Designing a minibinder against a fungal cupin domain

The target is an (S)-ureidoglycine aminohydrolase cupin domain-containing protein from Pucciniomycotina, possibly just one domain of it.

Target sequence: MPGLELAKDAVHQHKLTTLTATAAIDDVFASDDAVKPISGGVFTVTAGDDLLKYTYHYDELKVILEGTIVLEDADSGNKLEATAGDIINIKKGTTVIFSSPDAGRAFYVGQRKLRDF

Starting binder, 93 residues: SKAALEAEATYYKQAENYNKDQLDFSQGHLKKLQAEYKATGGGKGAALIAFFIRMTKKRIKQFKKDIKLYKEKHLKTAAKAAGKKFNPAAVNQ

The target site combines strand residues, including Leu19 and Lys53 to Tyr56, with loop residues such as Ala34, Val35, His57, Lys92 and Asp116. The binder meets it with two helices. All structures here are computed, and every binding outcome is inferred from them rather than measured. Each round makes its replacements in the running best, initially the starting binder.

1. Following phenylalanine 52 to valine, how does the binder compare with the running best? Result: It is predicted to bind worse. On the binder's second helix, Phe52 rests against target Leu52 and Tyr54. The valine variant cannot be placed reliably, so lost hydrophobic coverage is only a possible explanation.

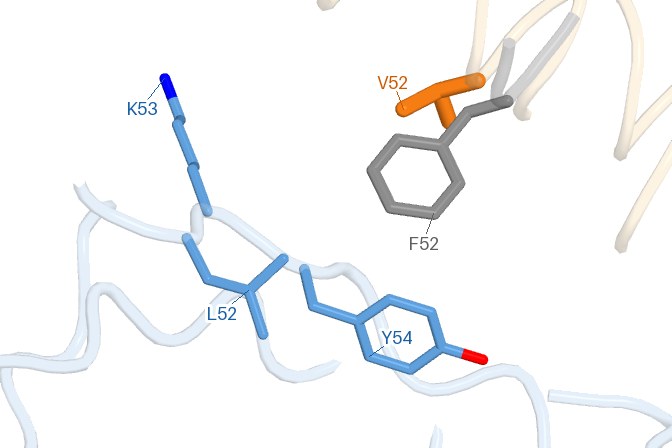
Phenylalanine 52 (gray) to valine (orange), with target Leu52, Lys53 and Tyr54 (blue). Throughout, dashed lines are the polar contacts of just the one model drawn; only those that persist from model to model count as bonds in the text.

2. Is binding lost with phenylalanine 52 to glutamine? Result: No, predicted binding improves, and the replacement is kept. Gln52 trades the ring's packing for a hydrogen bond to the backbone of target Lys53, while binder Leu48 gains contact with target Leu52. An amide can pair with exposed strand backbone, which may help offset the lost packing.

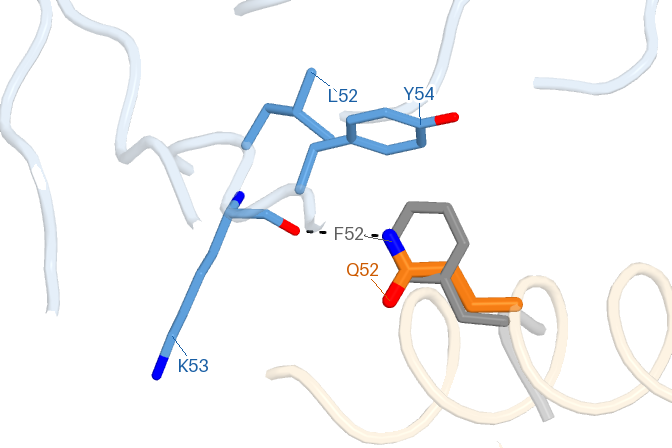
Phenylalanine 52 to glutamine, with target Leu52, Lys53 and Tyr54.

3. Is tyrosine 70 to glutamate likely to hurt the interaction? Result: Yes, it is predicted to hurt. Tyr70, on the second helix, lies against target Ala34, whereas glutamate only grazes target Val35. Several first-helix contacts with this loop disappear, although other contacts form. A charged side chain probably suits this nonpolar patch poorly.

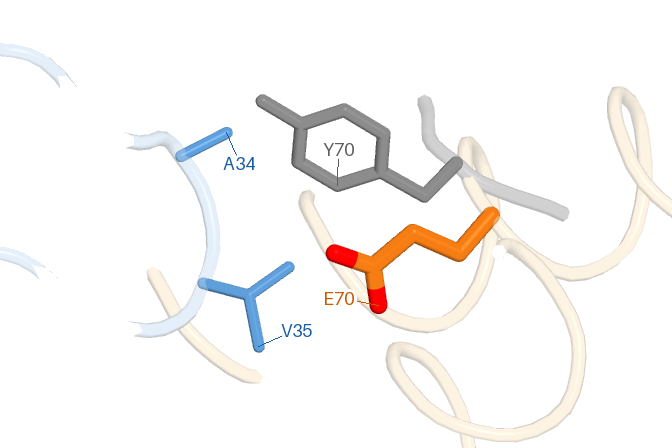
Tyrosine 70 to glutamate, with target Ala34 and Val35.

4. Following tyrosine 11 to leucine and tyrosine 70 to valine, how does binding compare? Result: It is predicted to be far worse. The two tyrosines, one on each helix, both touch target Ala34. With no dependable model of the new complex, the loss cannot be traced to either replacement.

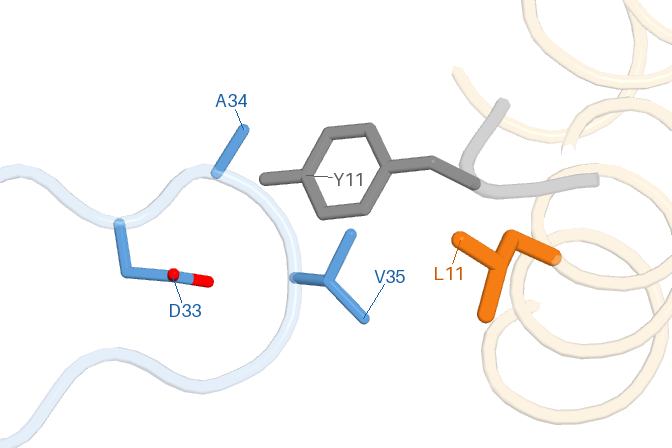
Tyrosine 11 to leucine, with target Asp33, Ala34 and Val35.

5. Is binding lost with glutamine 62 to arginine? Result: No, a gain is predicted, and Arg62 joins the running best. Gln62, on the second helix, has no stable partner, but the longer, positive arginine forms a salt bridge with target Asp116. Binder Tyr11 also gains a hydrogen bond to target Asp33. These gains apparently outweigh a lost bridge between binder Asp66 and target Lys113.

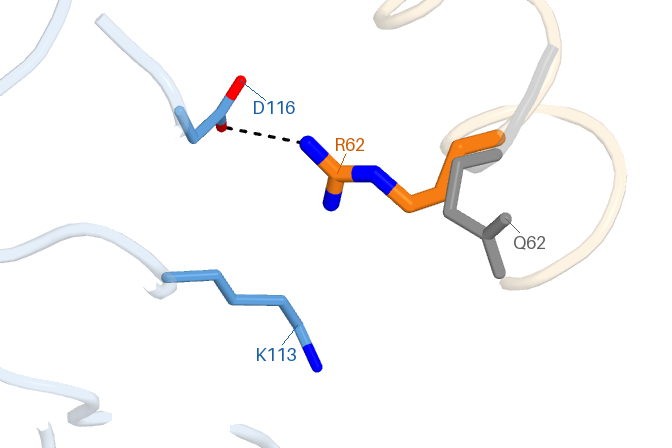
Glutamine 62 to arginine, with target Lys113 and Asp116.

6. Would methionine 55 to arginine hurt the interaction? Result: No, predicted binding stays about the same, and methionine remains. On the second helix, Met55 brushes target Arg115 and Phe117, while arginine hydrogen-bonds to their backbones. The cost of drawing a charge out of water may cancel that benefit.

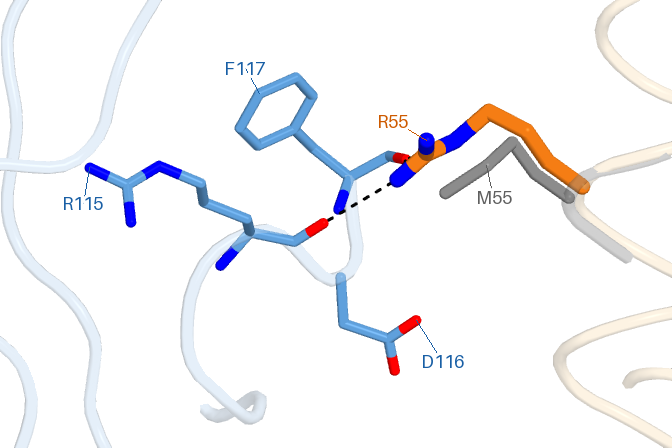
Methionine 55 to arginine, with target Arg115, Asp116 and Phe117.

7. Following phenylalanine 25 to asparagine, how does the binder compare? Result: It is predicted to bind far worse. Phe25, on the first helix, nestles among target Tyr56, His57, Lys92 and Gly93. The variant finds no reliable placement, plausibly because a small polar amide cannot replace that broad ring.

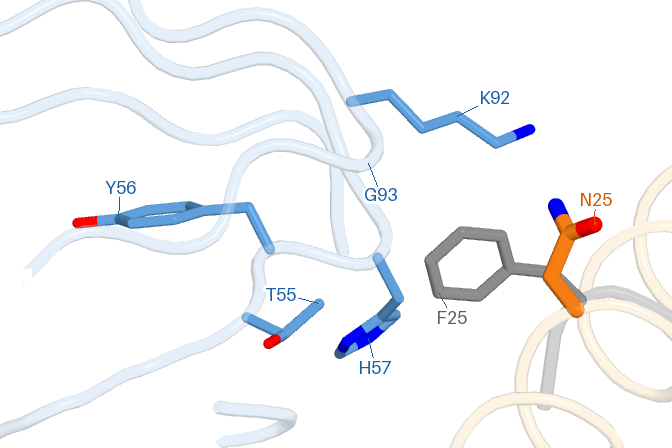
Phenylalanine 25 to asparagine, with target Thr55, Tyr56, His57, Lys92 and Gly93.

8. Is binding lost with leucine 48 to arginine? Result: Yes, computed binding declines. Leu48, on the second helix, touches target Thr20 and Leu52. Arginine keeps the Thr20 contact, hydrogen-bonds to the backbone of target Leu19 and pairs with target Asp50. However, binder Arg59 loses its salt bridge to target Asp116, so the new bonds may cost more than they return.

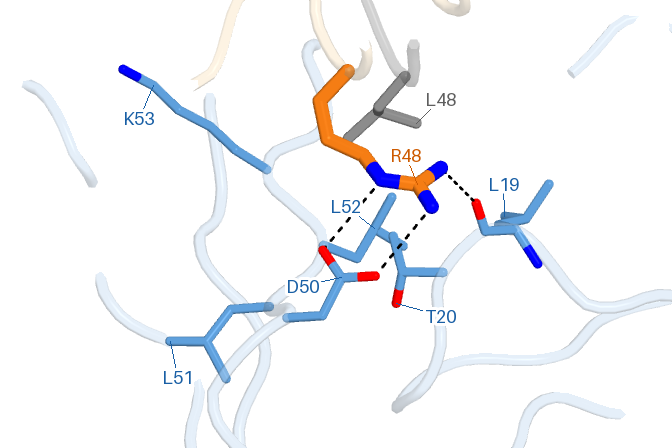
Leucine 48 to arginine, with target Leu19, Thr20 and Asp50 through Lys53.

9. Are phenylalanine 25 to leucine and phenylalanine 51 to tryptophan likely to hurt? Result: Yes, a large loss is predicted. Leu25 retains target Lys92 but loses Tyr56, His57 and Gly93. On the second helix, Trp51 meets target Leu19 as Phe51 does. The contacts point toward position 25, though the effects are not separated.

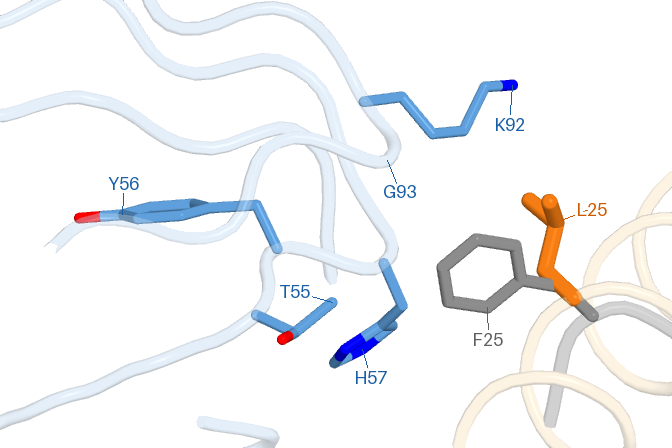
Phenylalanine 25 to leucine, with target Thr55, Tyr56, His57, Lys92 and Gly93.

10. Following histidine 29 to asparagine and arginine 62 to glutamine, how does binding compare? Result: It is predicted to be far worse. First-helix position 29 touches target Thr55 either way. Gln62 gives up the bridge to target Asp116, while binder Asp66 regains target Lys113. Undoing round 5 probably contributes, but Asn29 may also carry a cost.

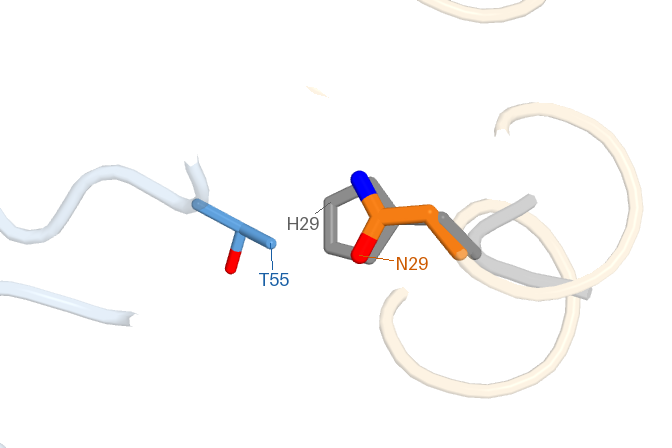
Histidine 29 to asparagine, with target Thr55.

11. Is binding lost with arginine 59 to glutamine? Result: Yes, modelled binding declines. From the second helix, Arg59 hydrogen-bonds to target His57 and forms a salt bridge with target Asp116. Glutamine bonds to the target backbone at Asp116 and Phe117 but loses both His57 and the bridge, suggesting that reach and charge matter here.

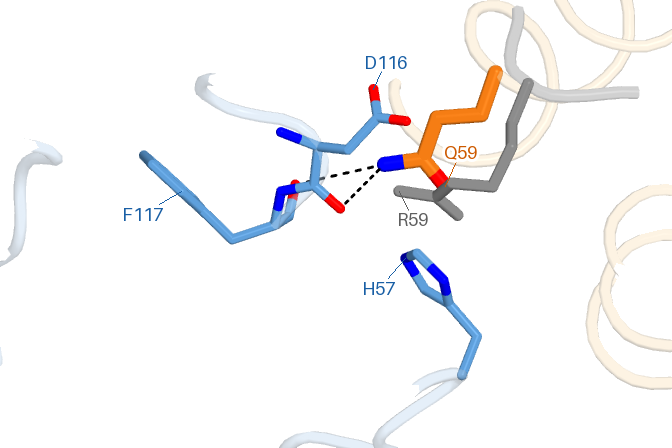
Arginine 59 to glutamine, with target His57, Asp116 and Phe117.

12. Would glutamine 22 to serine hurt the interaction? Result: Yes, weaker binding is expected. Gln22, on the first helix, hydrogen-bonds to the backbone and side chain of target His57. Serine seems too short to do so and merely skims target Lys92. Binder Tyr11 also loses its hold on target Ala34.

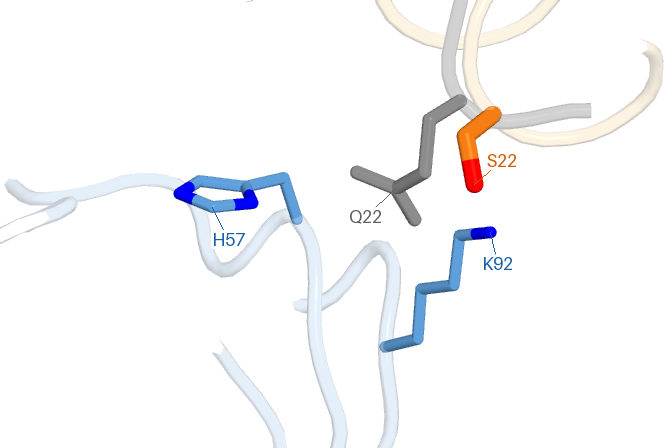
Glutamine 22 to serine, with target His57 and Lys92.

13. Following glutamine 52 to tyrosine, how does the binder compare? Result: It is predicted to bind worse. Tyrosine leans on target Tyr54 but gives up the backbone bond to target Lys53, and binder Leu48 loses target Leu52. The contacts gained in round 2 thus disappear, and this ring apparently does not compensate.

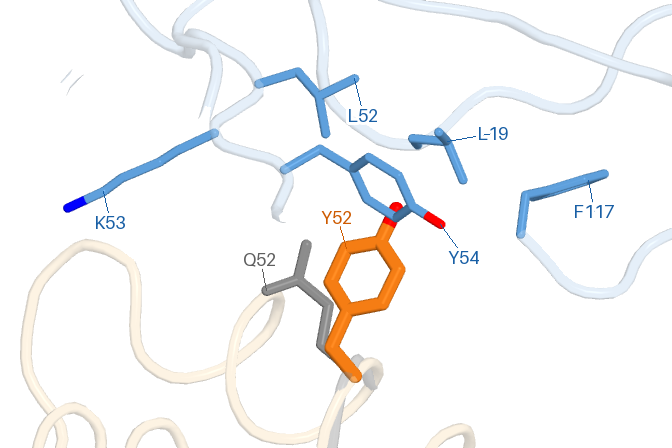
Glutamine 52 to tyrosine, with target Leu19, Leu52, Lys53, Tyr54 and Phe117.

14. Is binding lost with phenylalanine 25 to valine and tyrosine 70 to histidine? Result: Yes, predicted binding falls sharply. The original rings meet the target around His57 and Ala34 respectively, and the variant has no trustworthy bound arrangement. Earlier single replacements hurt at both positions, so either or both could be responsible.

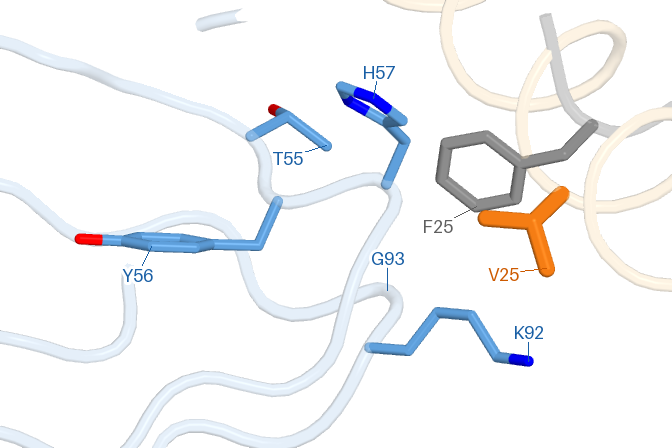
Phenylalanine 25 to valine, with target Thr55, Tyr56, His57, Lys92 and Gly93.

15. Are tyrosine 11 to leucine and histidine 74 to tyrosine likely to hurt? Result: No, together they are predicted to help, and both are kept. Leu11 gives up tyrosine's contacts with target Asp33 through Val35, and second-helix position 74 has no lasting contact either way. Binder Ala15 and Tyr18 gain target Val35, and binder Met55 gains target Asp116. Meanwhile, binder Gln22 loses its bond to the target His57 side chain, and binder Tyr70 leaves target Ala34. These mixed shifts do not clearly explain the improvement.

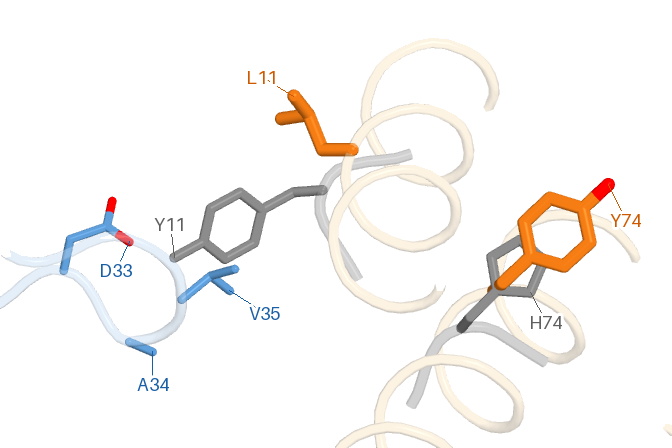
Tyrosine 11 to leucine and histidine 74 to tyrosine, with target Asp33, Ala34 and Val35.

16. Following phenylalanine 25 to tyrosine and leucine 48 to valine, how does binding compare? Result: It is predicted to be far worse, and the binder cannot be positioned with confidence. The added hydroxyl might crowd the target around Tyr56 and Gly93, or valine might fall short of target Thr20 and Leu52. Neither replacement is tested alone.

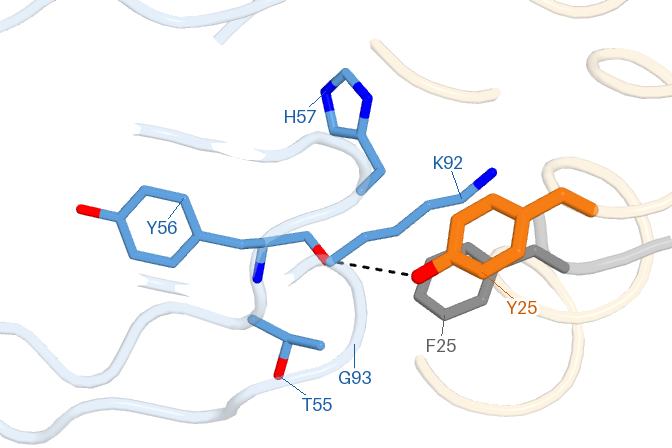
Phenylalanine 25 to tyrosine, with target Thr55, Tyr56, His57, Lys92 and Gly93.

17. Is binding lost with asparagine 19 to leucine and glutamine 52 to phenylalanine? Result: No, predicted binding improves, and both are kept. On the first helix, binder Leu19 settles against target Val35, which asparagine only grazes. Phe52 exchanges the backbone bond to target Lys53 for packing against target Leu52 and Tyr54, and binder Leu48 shifts to target Leu19. Since glutamine beats phenylalanine in round 2, the new leucine or the altered surroundings may explain the gain, but neither is isolated.

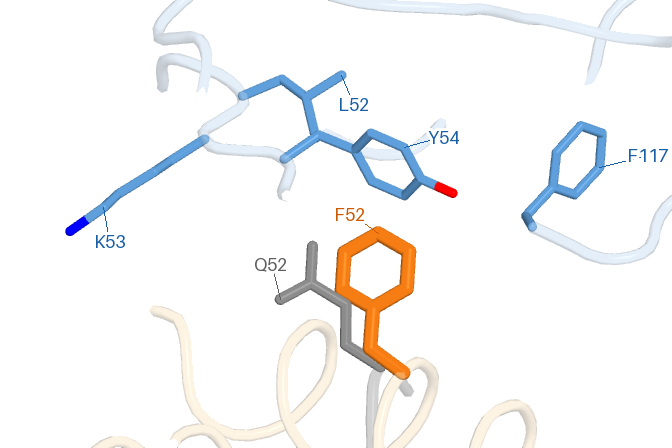
Glutamine 52 to phenylalanine, with target Leu52, Lys53, Tyr54 and Phe117.

The round 17 design is the overall best, with a confidently modelled interface and far better predicted binding than the start. It carries Leu11, Leu19, Arg62 and Tyr74, with position 52 back at phenylalanine.

Final binder: SKAALEAEATLYKQAENYLKDQLDFSQGHLKKLQAEYKATGGGKGAALIAFFIRMTKKRIKRFKKDIKLYKEKYLKTAAKAAGKKFNPAAVNQ

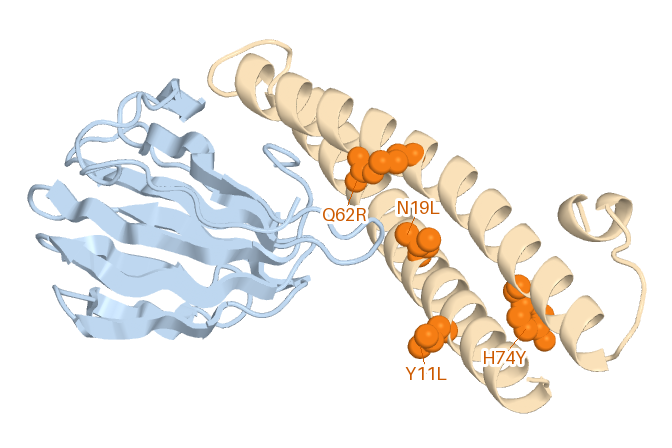
The final complex, with the target pale blue, the binder pale orange and side chains that differ from the start as orange spheres.

The predictions favor binder Phe25 against target Tyr56, His57, Lys92 and Gly93. Every design replacing it fares far worse, although only asparagine is tested alone. They also favor a long amide at binder position 22 to reach the target His57 backbone, and arginines at 59 and 62 to pair with target Asp116.

Around target Val35, the favored binder surface is largely nonpolar, with Ala15, Tyr18, Leu19 and Tyr70. Near the target strands, leucine is preferred over arginine at binder position 48. Position 52 can use either glutamine's backbone bond or phenylalanine's packing, while valine and tyrosine do worse in their comparisons.

The predictions argue against glutamate at binder position 70, shortening Gln22, and removing the positive charges facing target Asp116. They also caution against adding polar bonds for their own sake, since arginine at binder position 48 or 55 makes new ones without improving predicted binding.